# Replacements in a nanobody against a DUF4440 domain-containing protein

The target is a DUF4440 domain-containing protein from Micromonosporaceae.

Target sequence: MPGAHTRHTMGGKRKESRRDSAMTISAASRPVSADDQASVLRFIQKITDSWNANEAEPLCEVYADDASILLPGAILKGRPTITEWMAAAFAGKWKGTHVLGHPLEYRYITDDVLLVVTHGGAYRPGATEVPVEHAIRGMWLFIRDDSEVGWTITAYANTPVFGTIELPETHLQ

Starting nanobody, numbered sequentially along the chain: QVQLVESGGGLVQVGGSLRLSCVVSGSVSTIFGMGWYRQAPGKRREMVADIFNNGIRFYAGSVKGRFTISRDNAKKTSYLQMNNVKPEDTGVYYCRLYSDGSYWGQGTQVTVSS

Here is the predicted structure of the unmutated complex.
Amino acid sequence: MPGAHTRHTMGGKRKESRRDSAMTISAASRPVSADDQASVLRFIQKITDSWNANEAEPLCEVYADDASILLPGAILKGRPTITEWMAAAFAGKWKGTHVLGHPLEYRYITDDVLLVVTHGGAYRPGATEVPVEHAIRGMWLFIRDDSEVGWTITAYANTPVFGTIELPETHLQ
Amino acid sequence: QVQLVESGGGLVQVGGSLRLSCVVSGSVSTIFGMGWYRQAPGKRREMVADIFNNGIRFYAGSVKGRFTISRDNAKKTSYLQMNNVKPEDTGVYYCRLYSDGSYWGQGTQVTVSS
């Protein structure tokens, strides 16, 4: 046992999960295979194509039934809720937009779970650039499956690349 | 083995212009885009500009309207045209390649003097 004997050492659920063979991945630096990178990128292209068509139903087929999505102003759980929200967005604030992105990082969590970080944003057709206020970084949690695409999204979140978050009125750190 | 080599840095007067180049050598399987970052002494490295595979560009607010990113795919080269430079633009400029991983150049110094 590591001797990090501080006041909260117990670490509640320690035994079983630390002894799985999956725990060995925390000690090894393992690059994501070219095949897996390529398949995830084809998946991201499918998402991009559906977004660019502004079609919520095809877009949301990529999410797991119980997926969680965190967007500015929204916390969405489950494919039906995500689909309804995105359909409303495509009828309103997302109407006519395109998206793009490229990976900054790929990392295996397990052999079948892949974390990808992306940089990108939204733009209008005919634009030559992404407006600074629409630039985002996304975090994607992919689960390998048996679908034709080979992956499903169990979690996604994004944050603006630039911008400020208003602090609470008390200004506590 | 992939290498990125920046060139074109140097001393430039406030309000002047400078053009940076970044040449990619070696075998690369897929290029998703190229970018430029910069780092002033004591500061963290910050994104300056990106150009994506479809030609769409991104600029940090601090350089928009003054800097232009472009690329020449045949030469595997990215350019950063820096116009109307300010003292705040001083720093080491790094080229970045977005591919099957993320690759960086060694950097080129830009110094803006009055």

All structures and binding outcomes here are computed rather than measured, so experiments could disagree with them.

## Round 1: p.Arg96Lys

As a variant of the running best, here the starting nanobody, p.Arg96Lys is predicted to be a far weaker binder of the target. The start is kept. Arg96 sits in CDR3, where it makes only slight contact with the target's Leu104. With lysine, the model no longer settles on a reliable placement, so the new contacts are unknown. Lysine keeps the positive charge, so charge alone is probably not what matters; arginine's broader hydrogen-bonding ability may be.

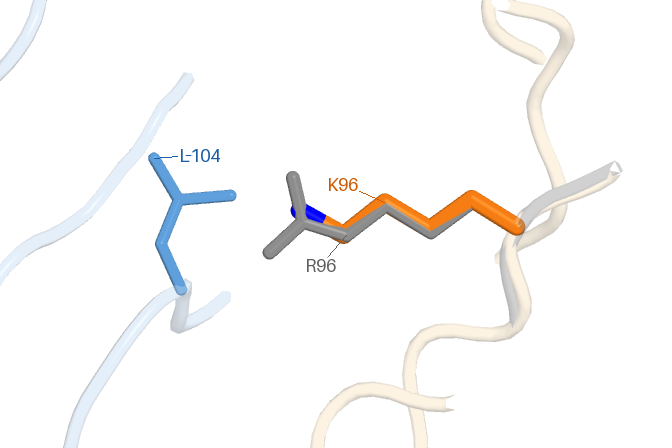
Close-up of p.Arg96Lys laid onto the earlier design's pose, with the old side chain in gray, the new one in orange and the target's Leu104 in blue. These views use one predicted model apiece and draw its polar contacts as dashes; the text goes by what most predictions agree on, which may be fewer bonds.

## Round 2: p.Arg57Leu

Regarding the target, the p.Arg57Leu variant is predicted to be about as good a binder as the running best. It is not carried forward. Arg57, in CDR2, pairs backbone to backbone with the target's Thr128 and Val130. Leu57 keeps that pairing, and its side chain now rests against the target's Glu129. The likely reason for the even result is that the main contact belongs to the backbone, which this replacement leaves in place.

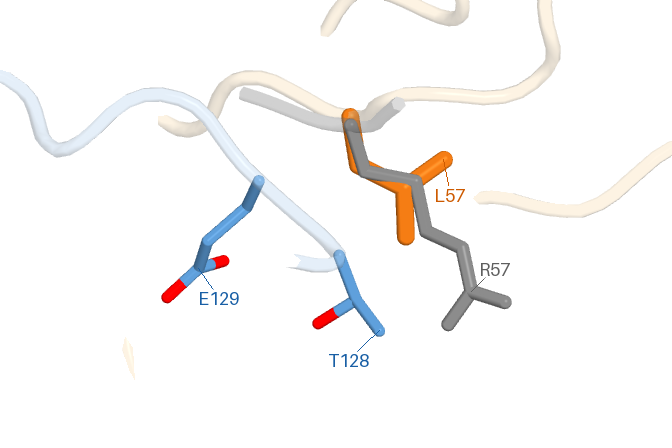
Close-up of p.Arg57Leu with the target's Thr128 and Glu129.

## Round 3: p.Asp50Tyr

For this binder, p.Asp50Tyr is predicted to hinder binding severely, and the start remains the running best. Asp50 lies in CDR2 and hydrogen-bonds to the target's His119. Once tyrosine replaces it, the predicted pose becomes unreliable and no new contact can be read from it. A plausible reason is the loss of a small, acidic partner for histidine, which a large, uncharged aromatic ring does not replace.

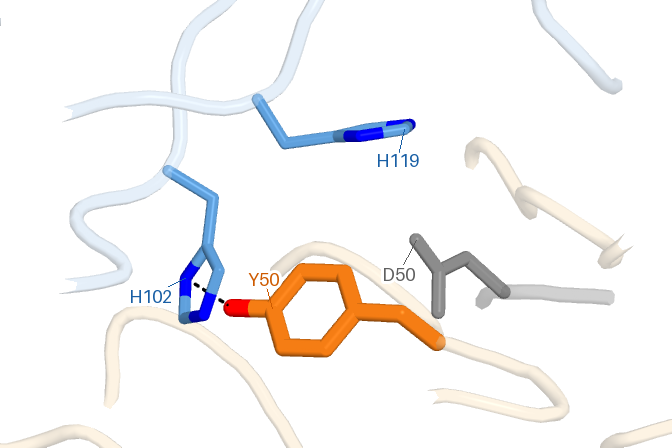
Close-up of p.Asp50Tyr with the target's His102 and His119.

## Round 4: p.Phe58Pro

Against the running best, p.Phe58Pro is predicted to leave the binder a much poorer one, so it is dropped. Phe58 is a CDR2 residue whose ring lies against the target's Val130, Ala135 and Phe162, a largely nonpolar patch. The proline variant has no dependable modelled position. Proline is smaller and has no aromatic ring, so it probably cannot fill the same nonpolar role; its rigid backbone may also disturb the loop.

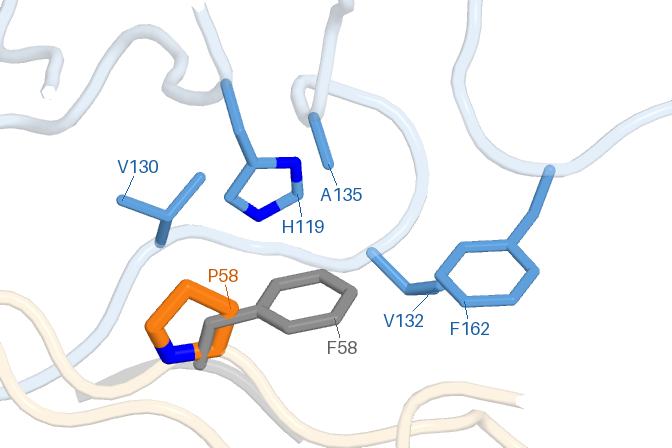
Close-up of p.Phe58Pro laid onto the earlier design's pose, with the target's His119, Val130, Val132, Ala135 and Phe162.

## Round 5: p.Asn54Tyr/p.Gly101Asp

Change: p.Asn54Tyr/p.Gly101Asp. Predicted effect on the binder's hold on the target: much looser. The start stays in place. Asn54, in CDR2, lightly meets the target's Leu100 and Tyr123, while Gly101, in CDR3, grazes the target's Gln37. Neither new residue has a trustworthy placement. Both replacements add bulk, and the aspartate adds a negative charge, either of which could be unwelcome. Because they are made together, the loss cannot be assigned to one of them.

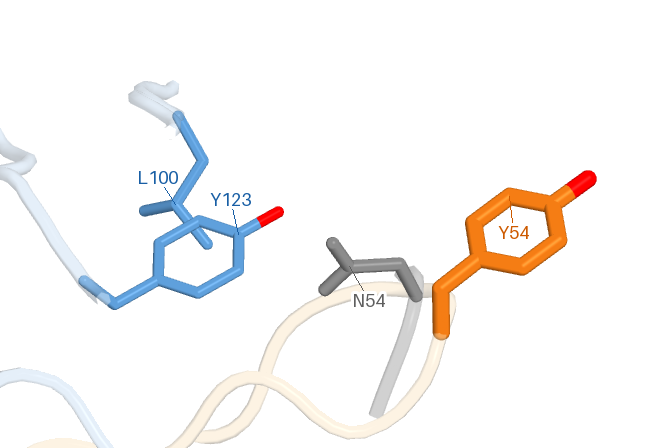
Close-up of p.Asn54Tyr laid onto the earlier design's pose, with the target's Leu100 and Tyr123.

## Round 6: p.Asn54Leu

As a variant of the running best, p.Asn54Leu is predicted to be a far weaker binder of the target, and it is not adopted. This round tests position 54 by itself. The asparagine has only light contact with the target's Leu100 and Tyr123, and the leucine variant gives no pose that can be relied on. Leucine is similar in size but nonpolar, so the result suggests that the polar amide is useful here, even though the starting contacts look minor.

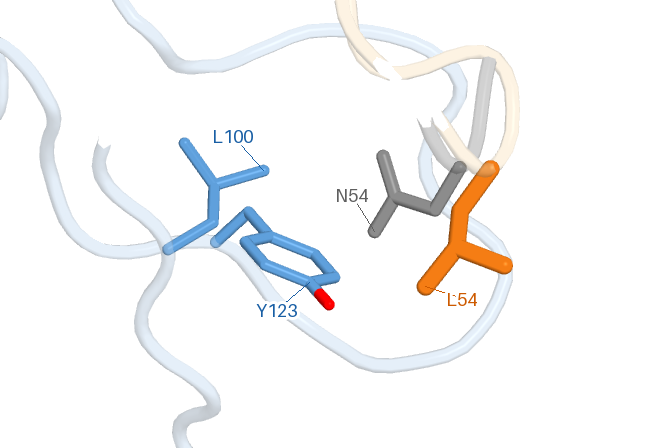
Close-up of p.Asn54Leu laid onto the earlier design's pose, with the target's Leu100 and Tyr123.

## Round 7: p.Ile56Tyr

Regarding the target, the p.Ile56Tyr variant is predicted to be a far worse binder than the running best, which is unchanged. Ile56 is a central CDR2 contact, touching the target's Leu100, Tyr123, Thr128 and Glu129. With tyrosine there, the model loses confidence in how the two proteins meet. Tyrosine is larger and carries a polar hydroxyl, so it may not fit a site that a compact, nonpolar side chain already occupies well.

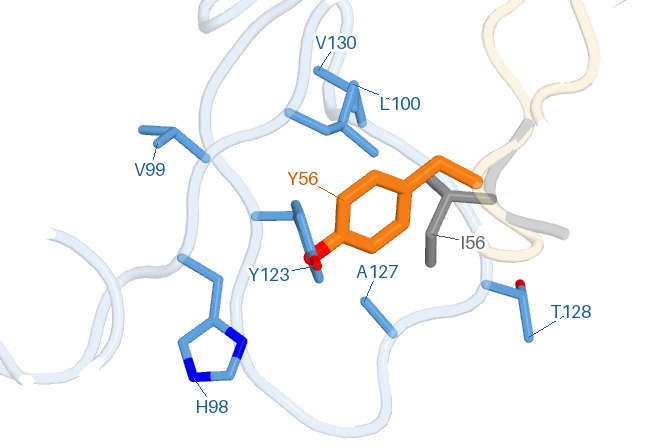
Close-up of p.Ile56Tyr laid onto the earlier design's pose, with the target's His98, Val99, Leu100, Tyr123, Ala127, Thr128 and Val130.

## Round 8: p.Gly55His

For this binder, p.Gly55His is predicted to hinder binding strongly, and it goes no further. Gly55, in CDR2, comes only lightly against the target's Thr128. The histidine variant yields no reliable pose, so the fate of that contact is unclear. Glycine has no side chain, and histidine introduces a sizeable ring; lack of room is a reasonable inference, though the contacts do not prove it.

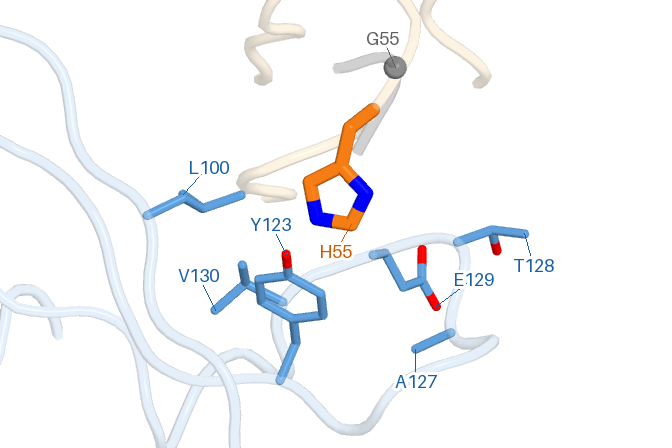
Close-up of p.Gly55His laid onto the earlier design's pose, with the target's Leu100, Tyr123, Ala127, Thr128, Glu129 and Val130.

## Round 9: p.Asn54Ile

Against the running best, p.Asn54Ile is predicted to leave the binder a poorer one, though the drop is less severe than with leucine at the same position. The start is retained. Asn54 again gives up its slight contact with the target's Leu100 and Tyr123 for an uncertain placement. Isoleucine, like leucine, is nonpolar, which fits the idea that this position favors a polar side chain. The contacts do not explain why isoleucine costs less.

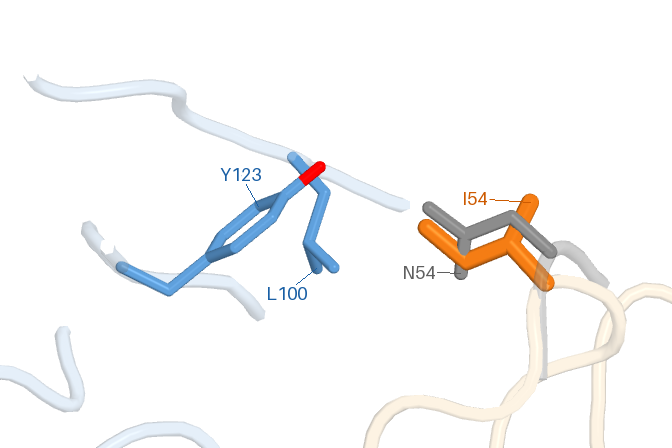
Close-up of p.Asn54Ile with the target's Leu100 and Tyr123.

## Round 10: p.Tyr98Asp

Change: p.Tyr98Asp. Predicted effect on the binder's hold on the target: far looser. The start still stands. Tyr98, in CDR3, lays its side chain against the target's His102 and Leu104. The aspartate variant has no well-defined modelled pose. Aspartate is small and charged, so it likely cannot supply the broad aromatic surface that tyrosine offers, least of all beside a nonpolar leucine.

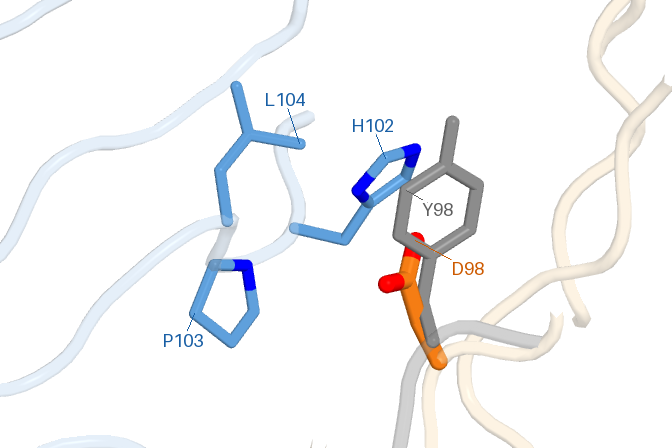
Close-up of p.Tyr98Asp laid onto the earlier design's pose, with the target's His102, Pro103 and Leu104.

## Round 11: p.Phe52Leu/p.Tyr59Phe

As a variant of the running best, p.Phe52Leu/p.Tyr59Phe is predicted to be a roughly equally effective binder of the target, and it is not taken up. Both positions are in CDR2. Leu52 keeps the contacts Phe52 makes with the target's Leu100 and His102, presumably because it is also nonpolar. Tyr59 rests against the target's Glu129, whereas Phe59 has only faint contact with Glu129, Val132 and Phe162. The binder's Phe58 gains contact with Leu100. The pair comes out even, but the separate effects could still be opposite and cancel.

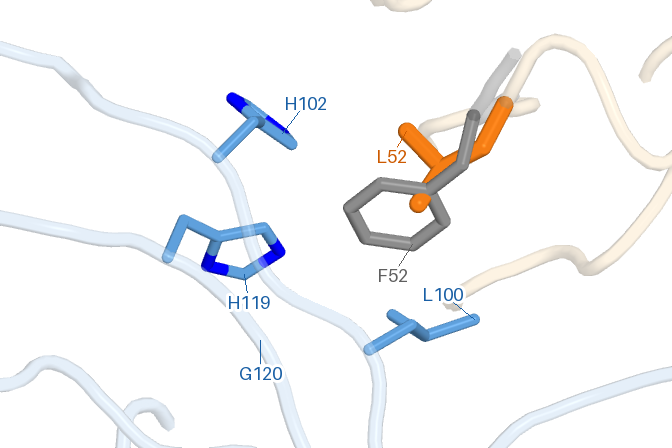
Close-up of p.Phe52Leu with the target's Leu100, His102, His119 and Gly120.

## Round 12: p.Tyr59His

Regarding the target, the p.Tyr59His variant is predicted to be a better binder than the running best, and it becomes the new one. Tyr59 lies against the target's Glu129; His59 hydrogen-bonds to it instead. The binder's framework residue Lys64 loses its salt bridge with the same glutamate, so the change is an exchange of contacts rather than a pure gain. Histidine is polar and can carry a positive charge, which probably suits an acidic partner.

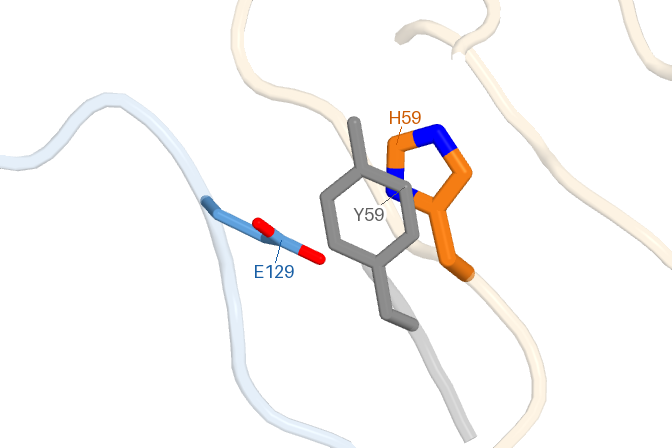
Close-up of p.Tyr59His with the target's Glu129.

## Round 13: p.Arg57Ser/p.Gly101Thr

For this binder, now carrying His59, p.Arg57Ser/p.Gly101Thr is predicted to hinder binding badly. The His59 design is kept. Arg57 pairs through its backbone with the target's Thr128 and Val130, and the backbone of Gly101 hydrogen-bonds to the target's Gln37. Neither contact can be confirmed in the variant, whose pose is unreliable. Added bulk at Gly101 may be the problem, since leucine at position 57 is tolerated in round 2, but serine is not tested alone and the cause stays open.

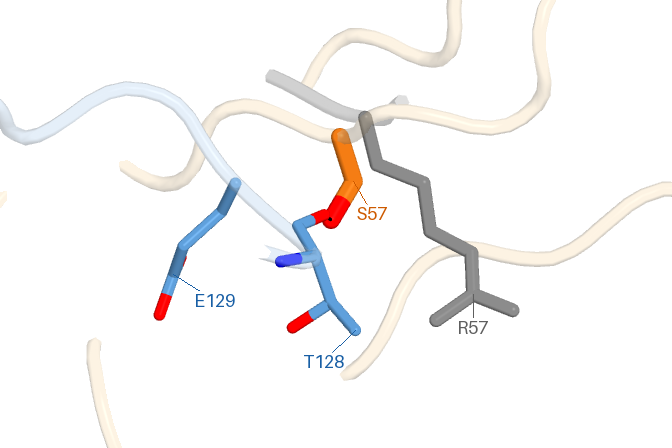
Close-up of p.Arg57Ser with the target's Thr128 and Glu129.

## Round 14: p.Ser102Leu

Against the running best, p.Ser102Leu is predicted to leave the binder a better one, and it is carried forward alongside His59. Ser102, near the end of CDR3, only brushes the target's Gln37. Leu102 instead lies against the target's Leu104 and Tyr106. The larger, nonpolar side chain probably suits these neighbors better than a small, polar serine.

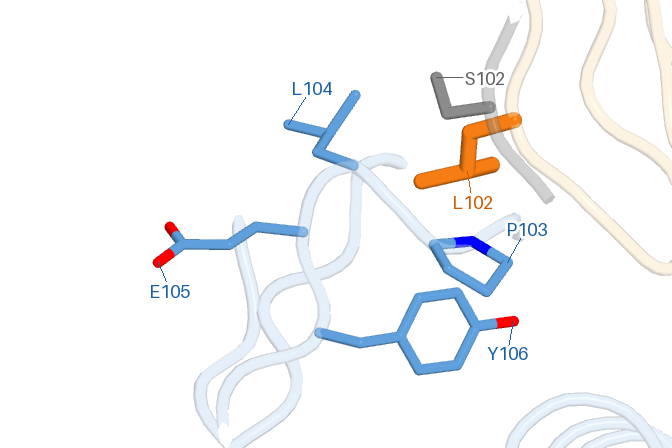
Close-up of p.Ser102Leu with the target's Pro103, Leu104, Glu105 and Tyr106.

## Round 15: p.Ser99Gly/p.Asp100Val

Change: p.Ser99Gly/p.Asp100Val. Predicted effect on the binder's hold on the target: tighter. The pair joins His59 and Leu102 in the running best. In CDR3, Ser99 has slight contact with the target's Leu41, and Asp100 with Gln37 and Leu41. Afterward, the backbone of Gly99 hydrogen-bonds to the target's Tyr106, and Val100 sits against Ala34, Gln37 and Ala38. Elsewhere, the binder's Asp50 gains contact with His102, Tyr98 with Pro103, and the Gly101 backbone with Gln37. Exchanging a charged side chain for a nonpolar one probably suits the alanines, but the two replacements are not separated.

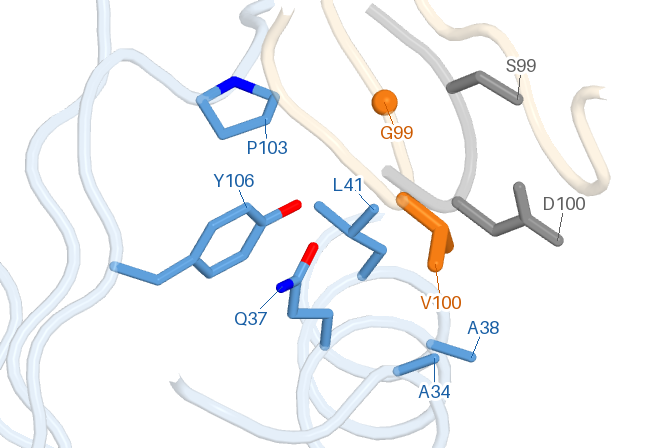
Close-up of p.Ser99Gly/p.Asp100Val with the target's Ala34, Gln37, Ala38, Leu41, Pro103 and Tyr106.

## The final design

The overall best is the round 15 design, with p.Tyr59His, p.Ser99Gly, p.Asp100Val and p.Ser102Leu. It is predicted to bind far better than the start, and its modelled interface is confident.

Final nanobody: QVQLVESGGGLVQVGGSLRLSCVVSGSVSTIFGMGWYRQAPGKRREMVADIFNNGIRFHAGSVKGRFTISRDNAKKTSYLQMNNVKPEDTGVYYCRLYGVGLYWGQGTQVTVSS

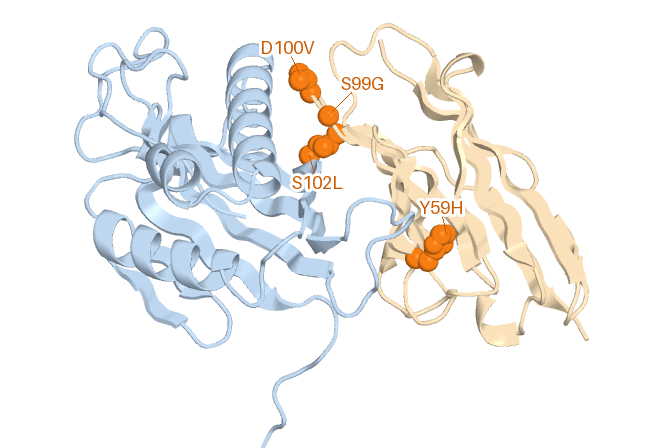
The whole final complex, with the target in pale blue, the binder in pale orange and the side chains that differ from the start as orange spheres.

## What this target wants from a binder

In CDR2, the predictions favor nonpolar side chains against the target's Leu100 and the 128–135 region. Ile56 and Phe58 serve this role, and tyrosine at 56 or proline at 58 is best avoided. Position 52 seems to accept phenylalanine or leucine, though leucine is tried only in a pair. Polar residues matter between these: Asp50 faces the target's histidines, Asn54 hydrogen-bonds to Tyr123 in the final model, and His59 meets Glu129. Leucine and isoleucine both do poorly at 54. Gly55 is best left small, judging from histidine alone. Position 57 holds on through its backbone and tolerates leucine.

In CDR3, the predictions favor Arg96, which hydrogen-bonds to the backbone of the target's Leu104 in the final model, and an aromatic Tyr98 rather than an acidic residue. Leu102 adds useful nonpolar contact along the 103–106 strand. Gly99 and Val100 help as a pair, with valine facing the helix around Ala34 and Ala38. Gly101 is best kept, with some doubt, because both of its replacements are tested only alongside another change.